Q: A phenylalanine sits in a loop of elongation factor 1-beta, beside strands bearing both greasy and charged side chains. That site is the target, and the binder is a nanobody, numbered sequentially along its chain.

Target sequence: MGEVIALIRVMPNGVLDDVKMKTLNNKIKETIKEPAKLARLEVKDIAFGLRAVNVTVVVPDAAGGVDPIAEKLSKIESVESAEVVDVGRI

Starting nanobody: QVQLQESGGGLVQAGGSLRLSCAASAANFRLYIMGWYRQAPGKERAAAAAALPKSSFIAADSVKGRFTISRDNAKNTVYLQMNSLKPEDTAVYYCAAVSLVDDGAKYWGQGTQVTVSS

Folding the sequences together gives this model.
């Protein structure tokens, strides 16, 4: 039984200050539940004062893939988009 | 590998308006933040406005209420409507595309001159 590691880029719908960014990071952590595991969460400066959150998740092959996780993340208040940007097997 | 072509710059009197356009050659335009930077003589290039793929817009405080950015995803084009222009808006305006998937990689146009006379 294998696992998939994926990078999901979460883009806010505007410029979030540090407090609002921390709130978003906490909501991301709360959204990722068994059988998915949060491996890494990294805030990246992008452009125009926008910052993205790079979310690395590990999902068992049998758990329905990473797309449902990205969909849930995209529905968080203050999120413009959540896109799967890289996928690999481990 | 995005190519960007600006148009619409020129000379205008203070209080006037201009509309800049930027056409992009990109395989998946919706994966980019599109925006405008400007560089006034002797100054650093600075962000003016940005359009996120789905409807969110950002404008610098210095241009809020005067500049409106819009994007047409079907035509791979972004527009900057500049109203109530002031001499301090004189700058080279650069279209930029910022990749949402390539860790924020930026692509630049050649720039278009906007000159606002008193």
């Amino acid at each position: 039984m294998g696992e998939v590691i994926a990078l999901i880029r979460v883009m806010p719908n505007g410029v979030l200050d540090d407090v609002k960014m921390k709130t978003l990071n906490n909501k991301i952590k709360e959204t990722i539940k068994e059988p998915a595991k949060l491996a890494r969460l990294e805030v990246k400066d992008i452009a125009f004062g926008l910052r993205a959150v790079n979310v690395t998740v590990v999902v068992p092959d049998a758990a329905g893939g990473v797309d449902p996780i990205a969909e849930k993340l995209s529905k968080i208040e203050s999120v413009e988009s959540a896109e799967v940007v890289d996928v690999g097997r481990i | 590998q995005v190519q960007l072509q600006e148009s619409g710059g020129g000379l205008v009197q203070a209080g006037g308006s201009l509309r800049l356009s930027c056409a992009a050659s990109a395989a998946n335009f919706r994966l980019y933040i599109m925006g405008w930077y400007r560089q006034a003589p002797g100054k650093e290039r600075a962000a003016a406005a940005a359009a996120l793929p789905k409807s969110s817009f950002i404008a610098a405080d210095s241009v809020k209420g005067r500049f409106t950015i819009s994007r047409d995803n079907a035509k791979n084009t972004v527009y900057l409507q500049m109203n109530s222009l002031k001499p301090e808006d004189t700058a080279v305006y650069y279209c930029a595309a910022v990749s949402l998937v390539d860790d924020g990689a930026k692509y630049w146009g050649q720039g278009t001159q906007v000159t606002v006379s008193s």

How do the two meet?

A: Every structure and every effect on binding here is computed, not measured. That phenylalanine, target Phe48, lies against the binder's Ile33 in CDR1, Ala50 in CDR2, and framework Tyr37 and Ala47. CDR2 also meets target Asn13, Leu50 and Glu80, while CDR3 reaches target Arg9, Met11, Ala47 and Val85.

Q: What does the mutation Arg30Ser do in CDR1?

A: It is predicted to be neutral, so the starting design remains the baseline. Serine gives up arginine's salt bridge to target Glu83, and binder Ser56 loses a hydrogen bond to target Glu80. The salt bridge seems to add little, as is common when water competes for the charges.

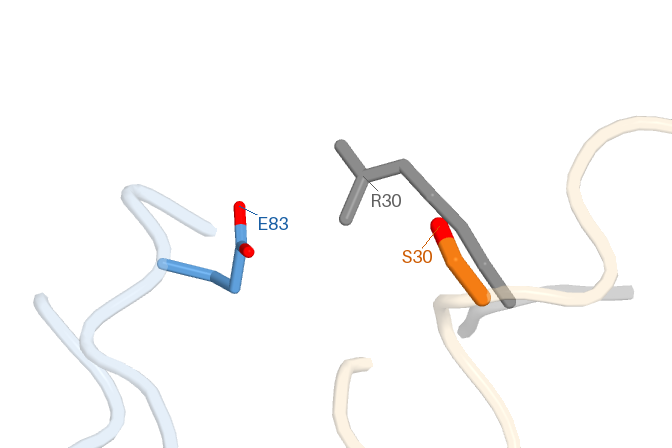
Arg30Ser near target Glu83, with the old side chain gray, the new one orange and target residues blue. Throughout, dashed lines are the polar contacts of just the one model drawn; a bond that most other predictions lack is treated as absent in the text.

Q: And Ile58Val/Gly104Phe, in CDR2 and CDR3?

A: The pair gives a large predicted gain and becomes the baseline. Gly104 only grazed the target, whereas phenylalanine lies against target Arg9, Lys44, Ile46 and Ala52. Val58 loosens its hold on target Leu50, and binder Val98 leaves target Ala47, but binder Ile33 gains target Met11, Ile46 and Leu50. The ring plausibly helps by covering hydrophobic surface, including the carbon stems of arginine and lysine, though this round cannot separate the mutations.

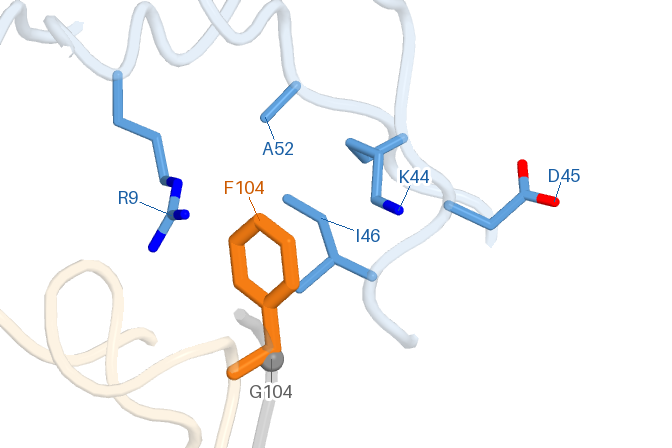
Gly104Phe with target Arg9, Lys44, Ile46 and Ala52.

Q: How does Ser55Tyr/Val101Ile fare?

A: It ranks worse and is dropped. In CDR3, Ile101 touches target Val85 just as valine did. In CDR2, Tyr55 trades a backbone hydrogen bond to target Glu80 for contact with target Asn13 and Gly14, while binder Leu52 loses target Leu50 and binder Ser56 loses target Asn13. The bulky ring may displace the loop.

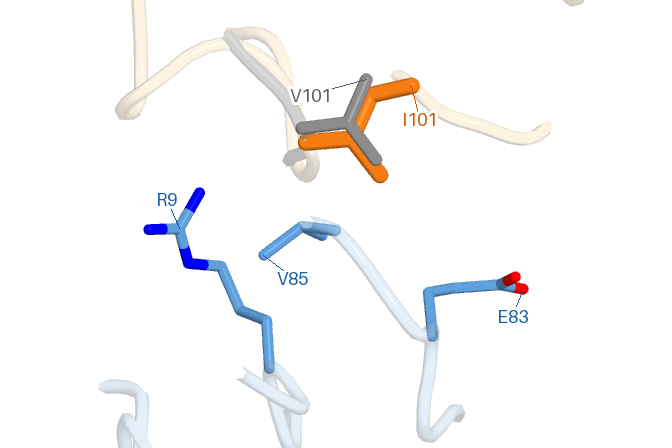
Val101Ile with target Arg9, Glu83 and Val85.

Q: What about Leu52Arg in CDR2?

A: This is expected to be a much weaker binder. Leucine nestles among target Asn13, Leu50 and Glu80, and with arginine the complex cannot be modelled reliably. Despite the nearby glutamate, a long, charged side chain probably fits this partly hydrophobic spot poorly.

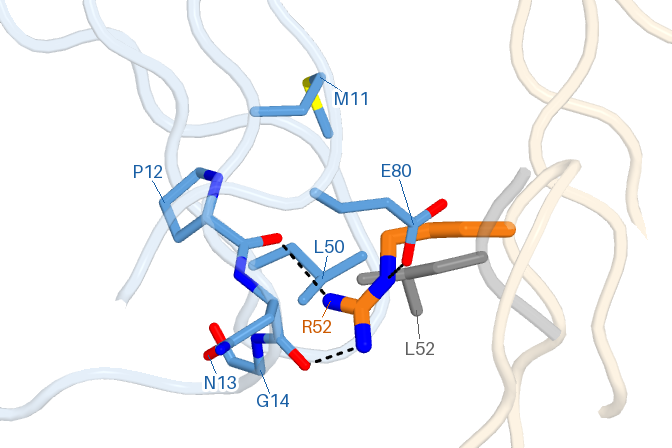
Leu52Arg with target Met11, Asn13, Leu50 and Glu80.

Q: Where does Gly35Glu/Val101Ile land?

A: It comes out far behind in the prediction. Ile101 again keeps target Val85. In CDR1, Gly35 was just within reach of target Phe48, while glutamate brushes target Ala47 instead. Binder Ile33 and Tyr37 both lose Phe48, although Val58 picks it up. A likely reading is that a charged side chain intrudes on the space around the target's ring.

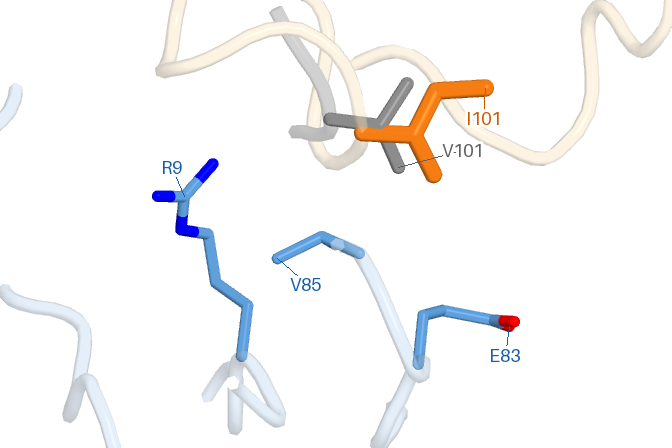
Val101Ile beside target Val85, with Arg9 and Glu83.

Q: What happens with Pro53Ala/Val101Glu?

A: The result is a predicted loss. Proline in CDR2 rested against target Glu80, which alanine scarcely reaches. Glu101 abandons target Val85 and only skims target Arg9, forming no salt bridge. Each mutation removes a nonpolar contact, so either could be responsible.

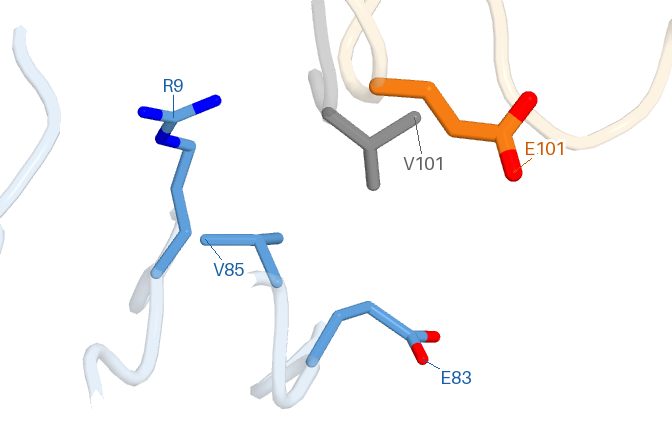
Val101Glu with target Arg9, Glu83 and Val85.

Q: Does Leu31Asn in CDR1 change anything?

A: It ranks about level, and the baseline stands. Leucine leaned on target Glu83, asparagine finds no lasting partner, and binder Arg30 loses its salt bridge too. Again, contact with Glu83 looks dispensable.

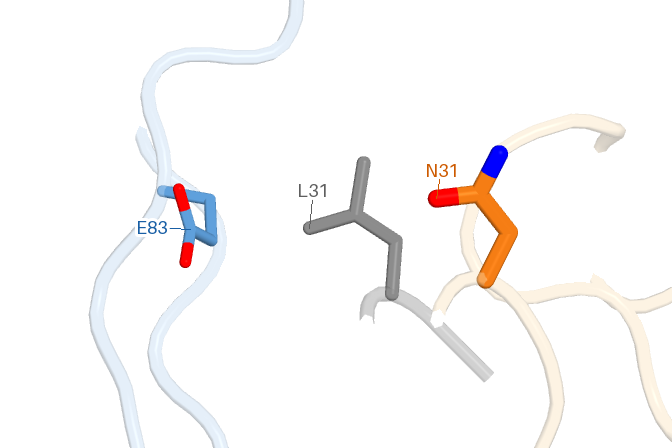
Leu31Asn near target Glu83.

Q: And Asp103Ser in CDR3?

A: There is no real predicted change, and it is not kept. Asp103 formed a salt bridge with target Arg9 in the starting design, but in this baseline it only grazes that residue, as does serine. There appears to be little to lose.

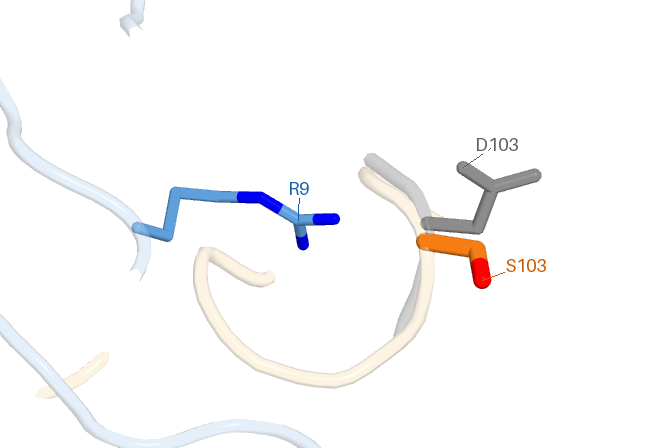
Asp103Ser near target Arg9.

Q: What does Lys106Met do in the same loop?

A: It is predicted to be neutral, so lysine stays. Lysine skims target Ile46 and Ala47, and methionine skims only Ala47. A greasier side chain presumably gains nothing so far out on the rim.

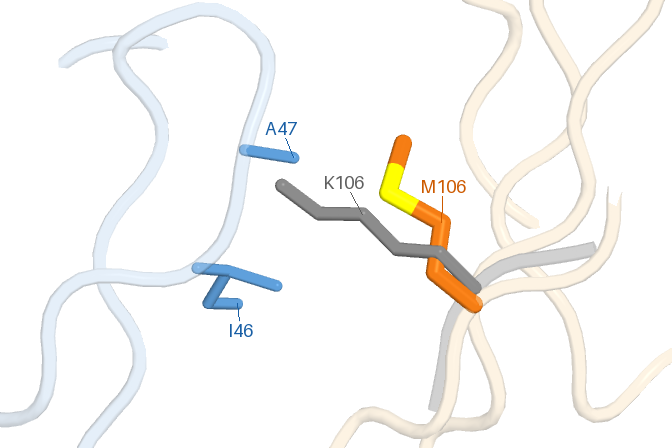
Lys106Met near target Ile46 and Ala47.

Q: How about Ala50Asn/Asp102Asn?

A: That brings a large predicted loss, with no dependable placement of the nanobody. Binder Ala50 sat against target Phe48, whereas Asp102 in CDR3 hardly reached target Arg9. A larger, polar group beside the ring is the likelier cause, but neither mutation is seen alone.

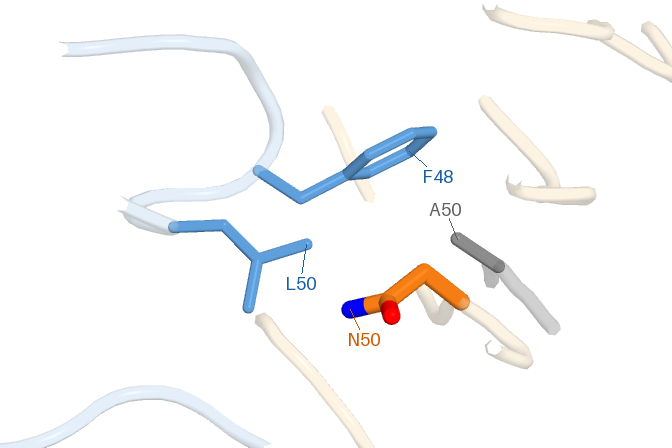
Ala50Asn with target Phe48 and Leu50.

Q: What comes of Pro53Gln/Val58Pro, both in CDR2?

A: The design ranks worse. Gln53 replaces proline's packing against target Glu80 with a backbone hydrogen bond, and Pro58 loses valine's light contacts. Binder Phe57 gains target Val15 and Phe48, but Leu52 loses target Leu50 and Ser56 loses target Asn13. Removing one proline and adding another may reshape the loop.

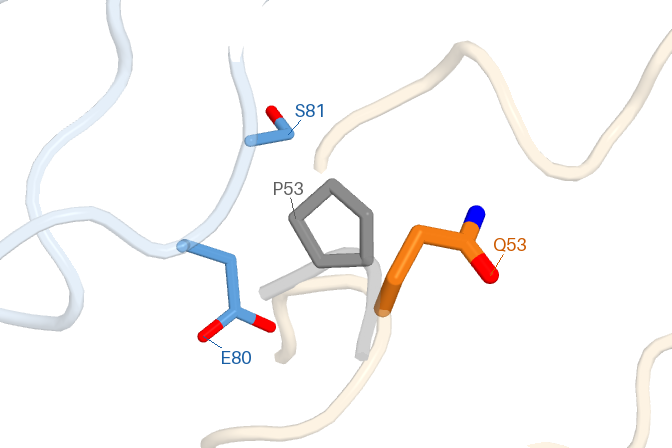
Pro53Gln with target Glu80 and Ser81.

Q: And Leu31Lys/Ile33Met in CDR1?

A: The pair is predicted to be strongly deleterious. Lys31 makes no stable contact, even with target Glu83 nearby. Met33 retains target Phe48 and Leu50 but loses Met11 and Ile46, and binder Leu52 slips off target Leu50. Since asparagine was tolerated at position 31, suspicion falls on replacing the compact, branched Ile33, though lysine may contribute.

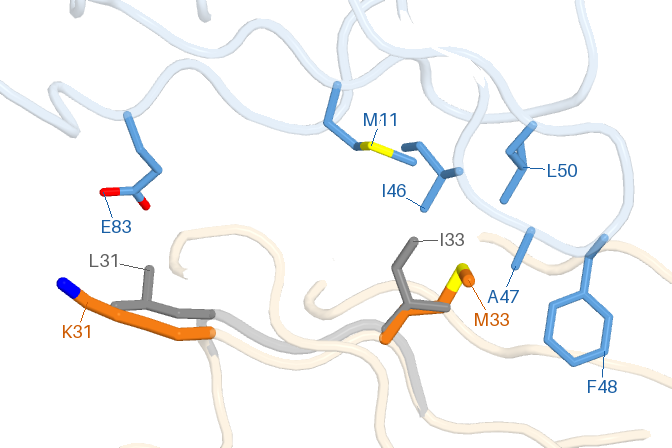
Ile33Met and Leu31Lys with target Met11, Ile46, Phe48, Leu50 and Glu83.

Q: What does Leu100Ile do in CDR3?

A: It comes out ahead in the prediction and becomes the baseline. Isoleucine keeps the backbone hydrogen bond to target Arg9 and the contact with target Met11, and now also presses against Arg9. Branching closer to the backbone seems to fit this surface better.

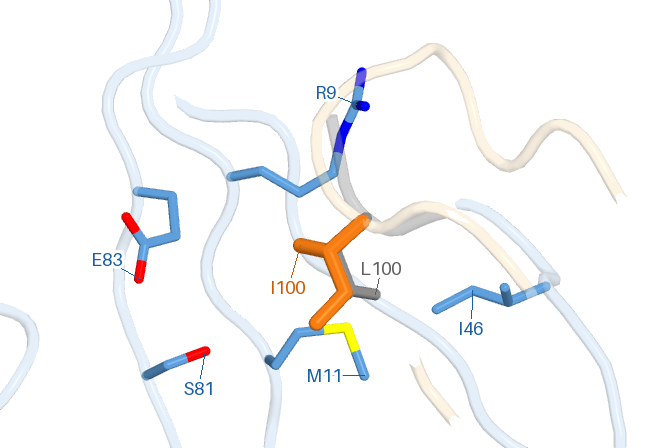
Leu100Ile with target Arg9, Met11 and Ile46.

Q: How does Val58Ala/Phe104Tyr compare?

A: It is expected to be a weaker binder and is set aside. Ala58 loses valine's faint contacts. Tyr104 keeps target Arg9 and Ile46 but exchanges target Ala52 for Met11, and binder Ile33 loses target Ile46. The hydroxyl may shift the ring, or the smaller residue at 58 may leave a gap.

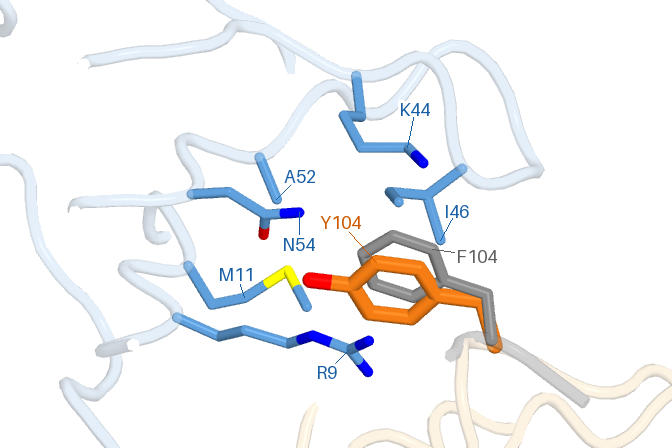
Phe104Tyr with target Arg9, Met11, Ile46 and Ala52.

Q: What about Ser56Gly in CDR2?

A: The ranking is essentially unchanged, and serine stays. Serine touched target Asn13 and hydrogen-bonded to its backbone and to target Glu80. Glycine bonds only to Glu80, through its own backbone, while binder Val58 gains target Val15. Losing Ser56's hold on Asn13 therefore probably does not, by itself, explain the earlier losses.

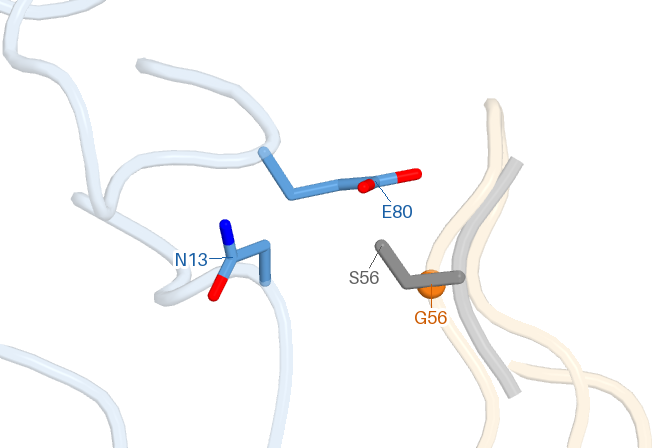
Ser56Gly with target Asn13 and Glu80.

Q: And Phe104Gly/Lys106Met?

A: This gives a predicted loss. Glycine surrenders the ring's contacts with target Arg9, Ile46 and Ala52. Binder Ile33 also loses target Ile46, and binder Ile100 no longer presses against Arg9. Met106 stays marginal and was neutral alone on the previous baseline, which points to Phe104 as valuable, perhaps partly for supporting its neighbours.

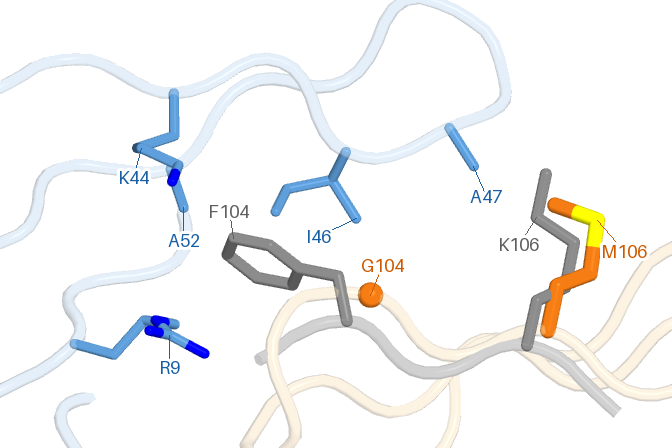
Phe104Gly and Lys106Met with target Arg9, Lys44, Ile46, Ala47 and Ala52.

Q: What is the effect of Lys54Ser in CDR2?

A: It is predicted to be deleterious. Lysine lay along target Glu80 and formed hydrogen bonds involving the backbone of each residue. Serine still hydrogen-bonds to Glu80 but lacks that packing, and binder Ser55 and Ser56 rearrange their contacts. Lysine's length, and possibly its charge, seems to help seat the loop.

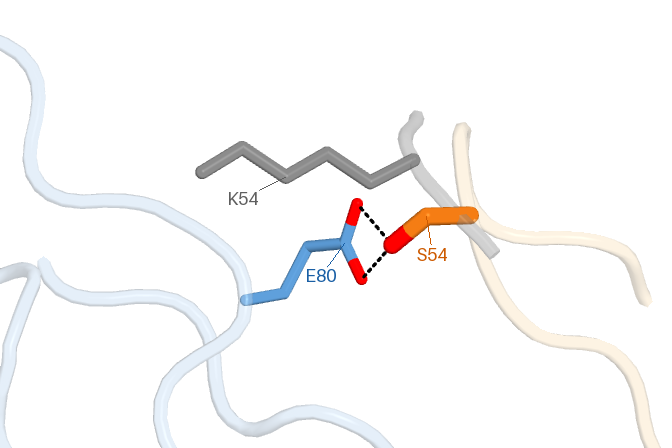
Lys54Ser beside target Glu80.

Q: How does Val98Ile/Val101Met do in CDR3?

A: It ranks better and is carried forward as the baseline. Ile98 settles against target Phe48, which valine only brushed, while Met101 keeps target Val85. Binder Val58 gains target Phe48 and Leu50, and Asp103 forms a salt bridge with target Lys44, although Ile33 loses Phe48. Fuller enclosure of the ring may be the reason, but the credit cannot be divided.

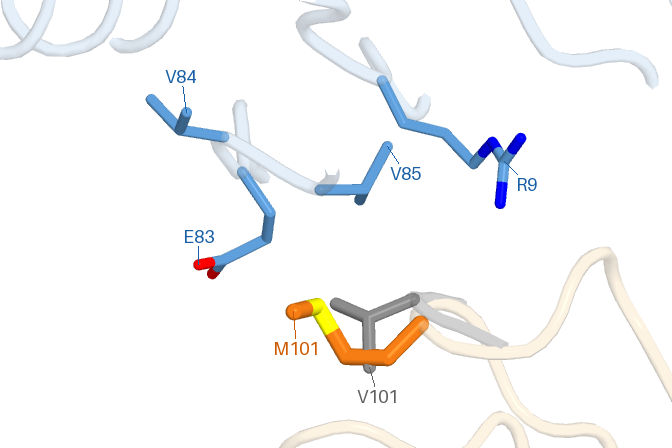
Val101Met with target Arg9, Glu83, Val84 and Val85.

Q: What happens with Leu31Phe/Ala50Leu?

A: It falls far behind in the prediction. Binder Phe31 still touches target Glu83, and the binder's new Leu50 still touches target Phe48. However, binder Tyr37 loses Phe48, Leu52 loses the target's Leu50, and Ser56 loses a backbone hydrogen bond to target Glu80. Together with the round containing Ala50Asn, this suggests little room at position 50, polar or not, although both rounds include another mutation.

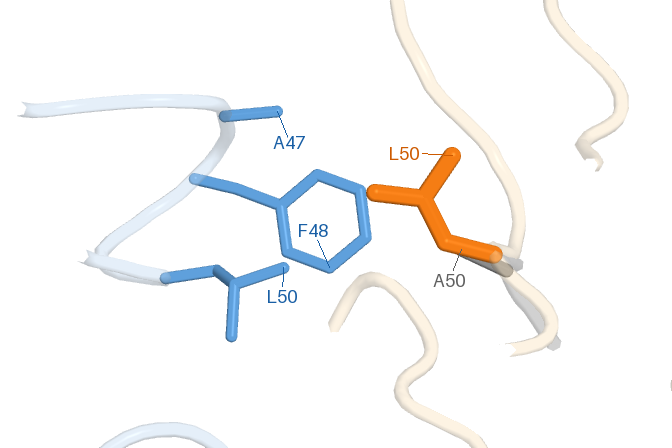
Ala50Leu with target Ala47, Phe48 and Leu50.

Q: Which design is best overall?

A: The one carrying Ile58Val/Val98Ile/Leu100Ile/Val101Met/Gly104Phe. It is expected to be a much stronger binder than the starting nanobody, and its interface is modelled with confidence.

Final sequence: QVQLQESGGGLVQAGGSLRLSCAASAANFRLYIMGWYRQAPGKERAAAAAALPKSSFVAADSVKGRFTISRDNAKNTVYLQMNSLKPEDTAVYYCAAISIMDDFAKYWGQGTQVTVSS

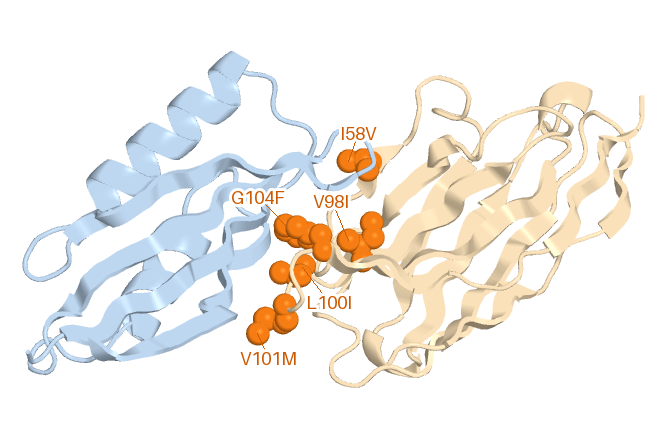
The final complex, with the target pale blue, the binder pale orange and side chains that differ from the start as orange spheres.

Q: So what does this target want from a binder?

A: The predictions favor a close hydrophobic fit around target Phe48, supplied by binder Tyr37, Ala47, Ala50, Val58 and Ile98, with small residues kept at 35 and 50. Beside that, they favor branched Ile33 against target Met11, Ile46 and Leu50, Ile100 against target Arg9 and Met11, and Phe104 across target Arg9, Ile46 and Ala52. A nonpolar residue at 101 appears to suit target Val85. In CDR2, they favor hydrophobic Leu52 and long Lys54, with backbone hydrogen bonds to target Glu80.

Binder positions 30, 31, 56, 103 and 106 each tolerated a mutation, and contact with target Glu83 seems optional. The things to avoid are arginine at 52, stripping the side chain at 54 or 104 and, on the evidence of paired mutations, bulk or charge crowding target Phe48, methionine at 33 and changes that reshape CDR2.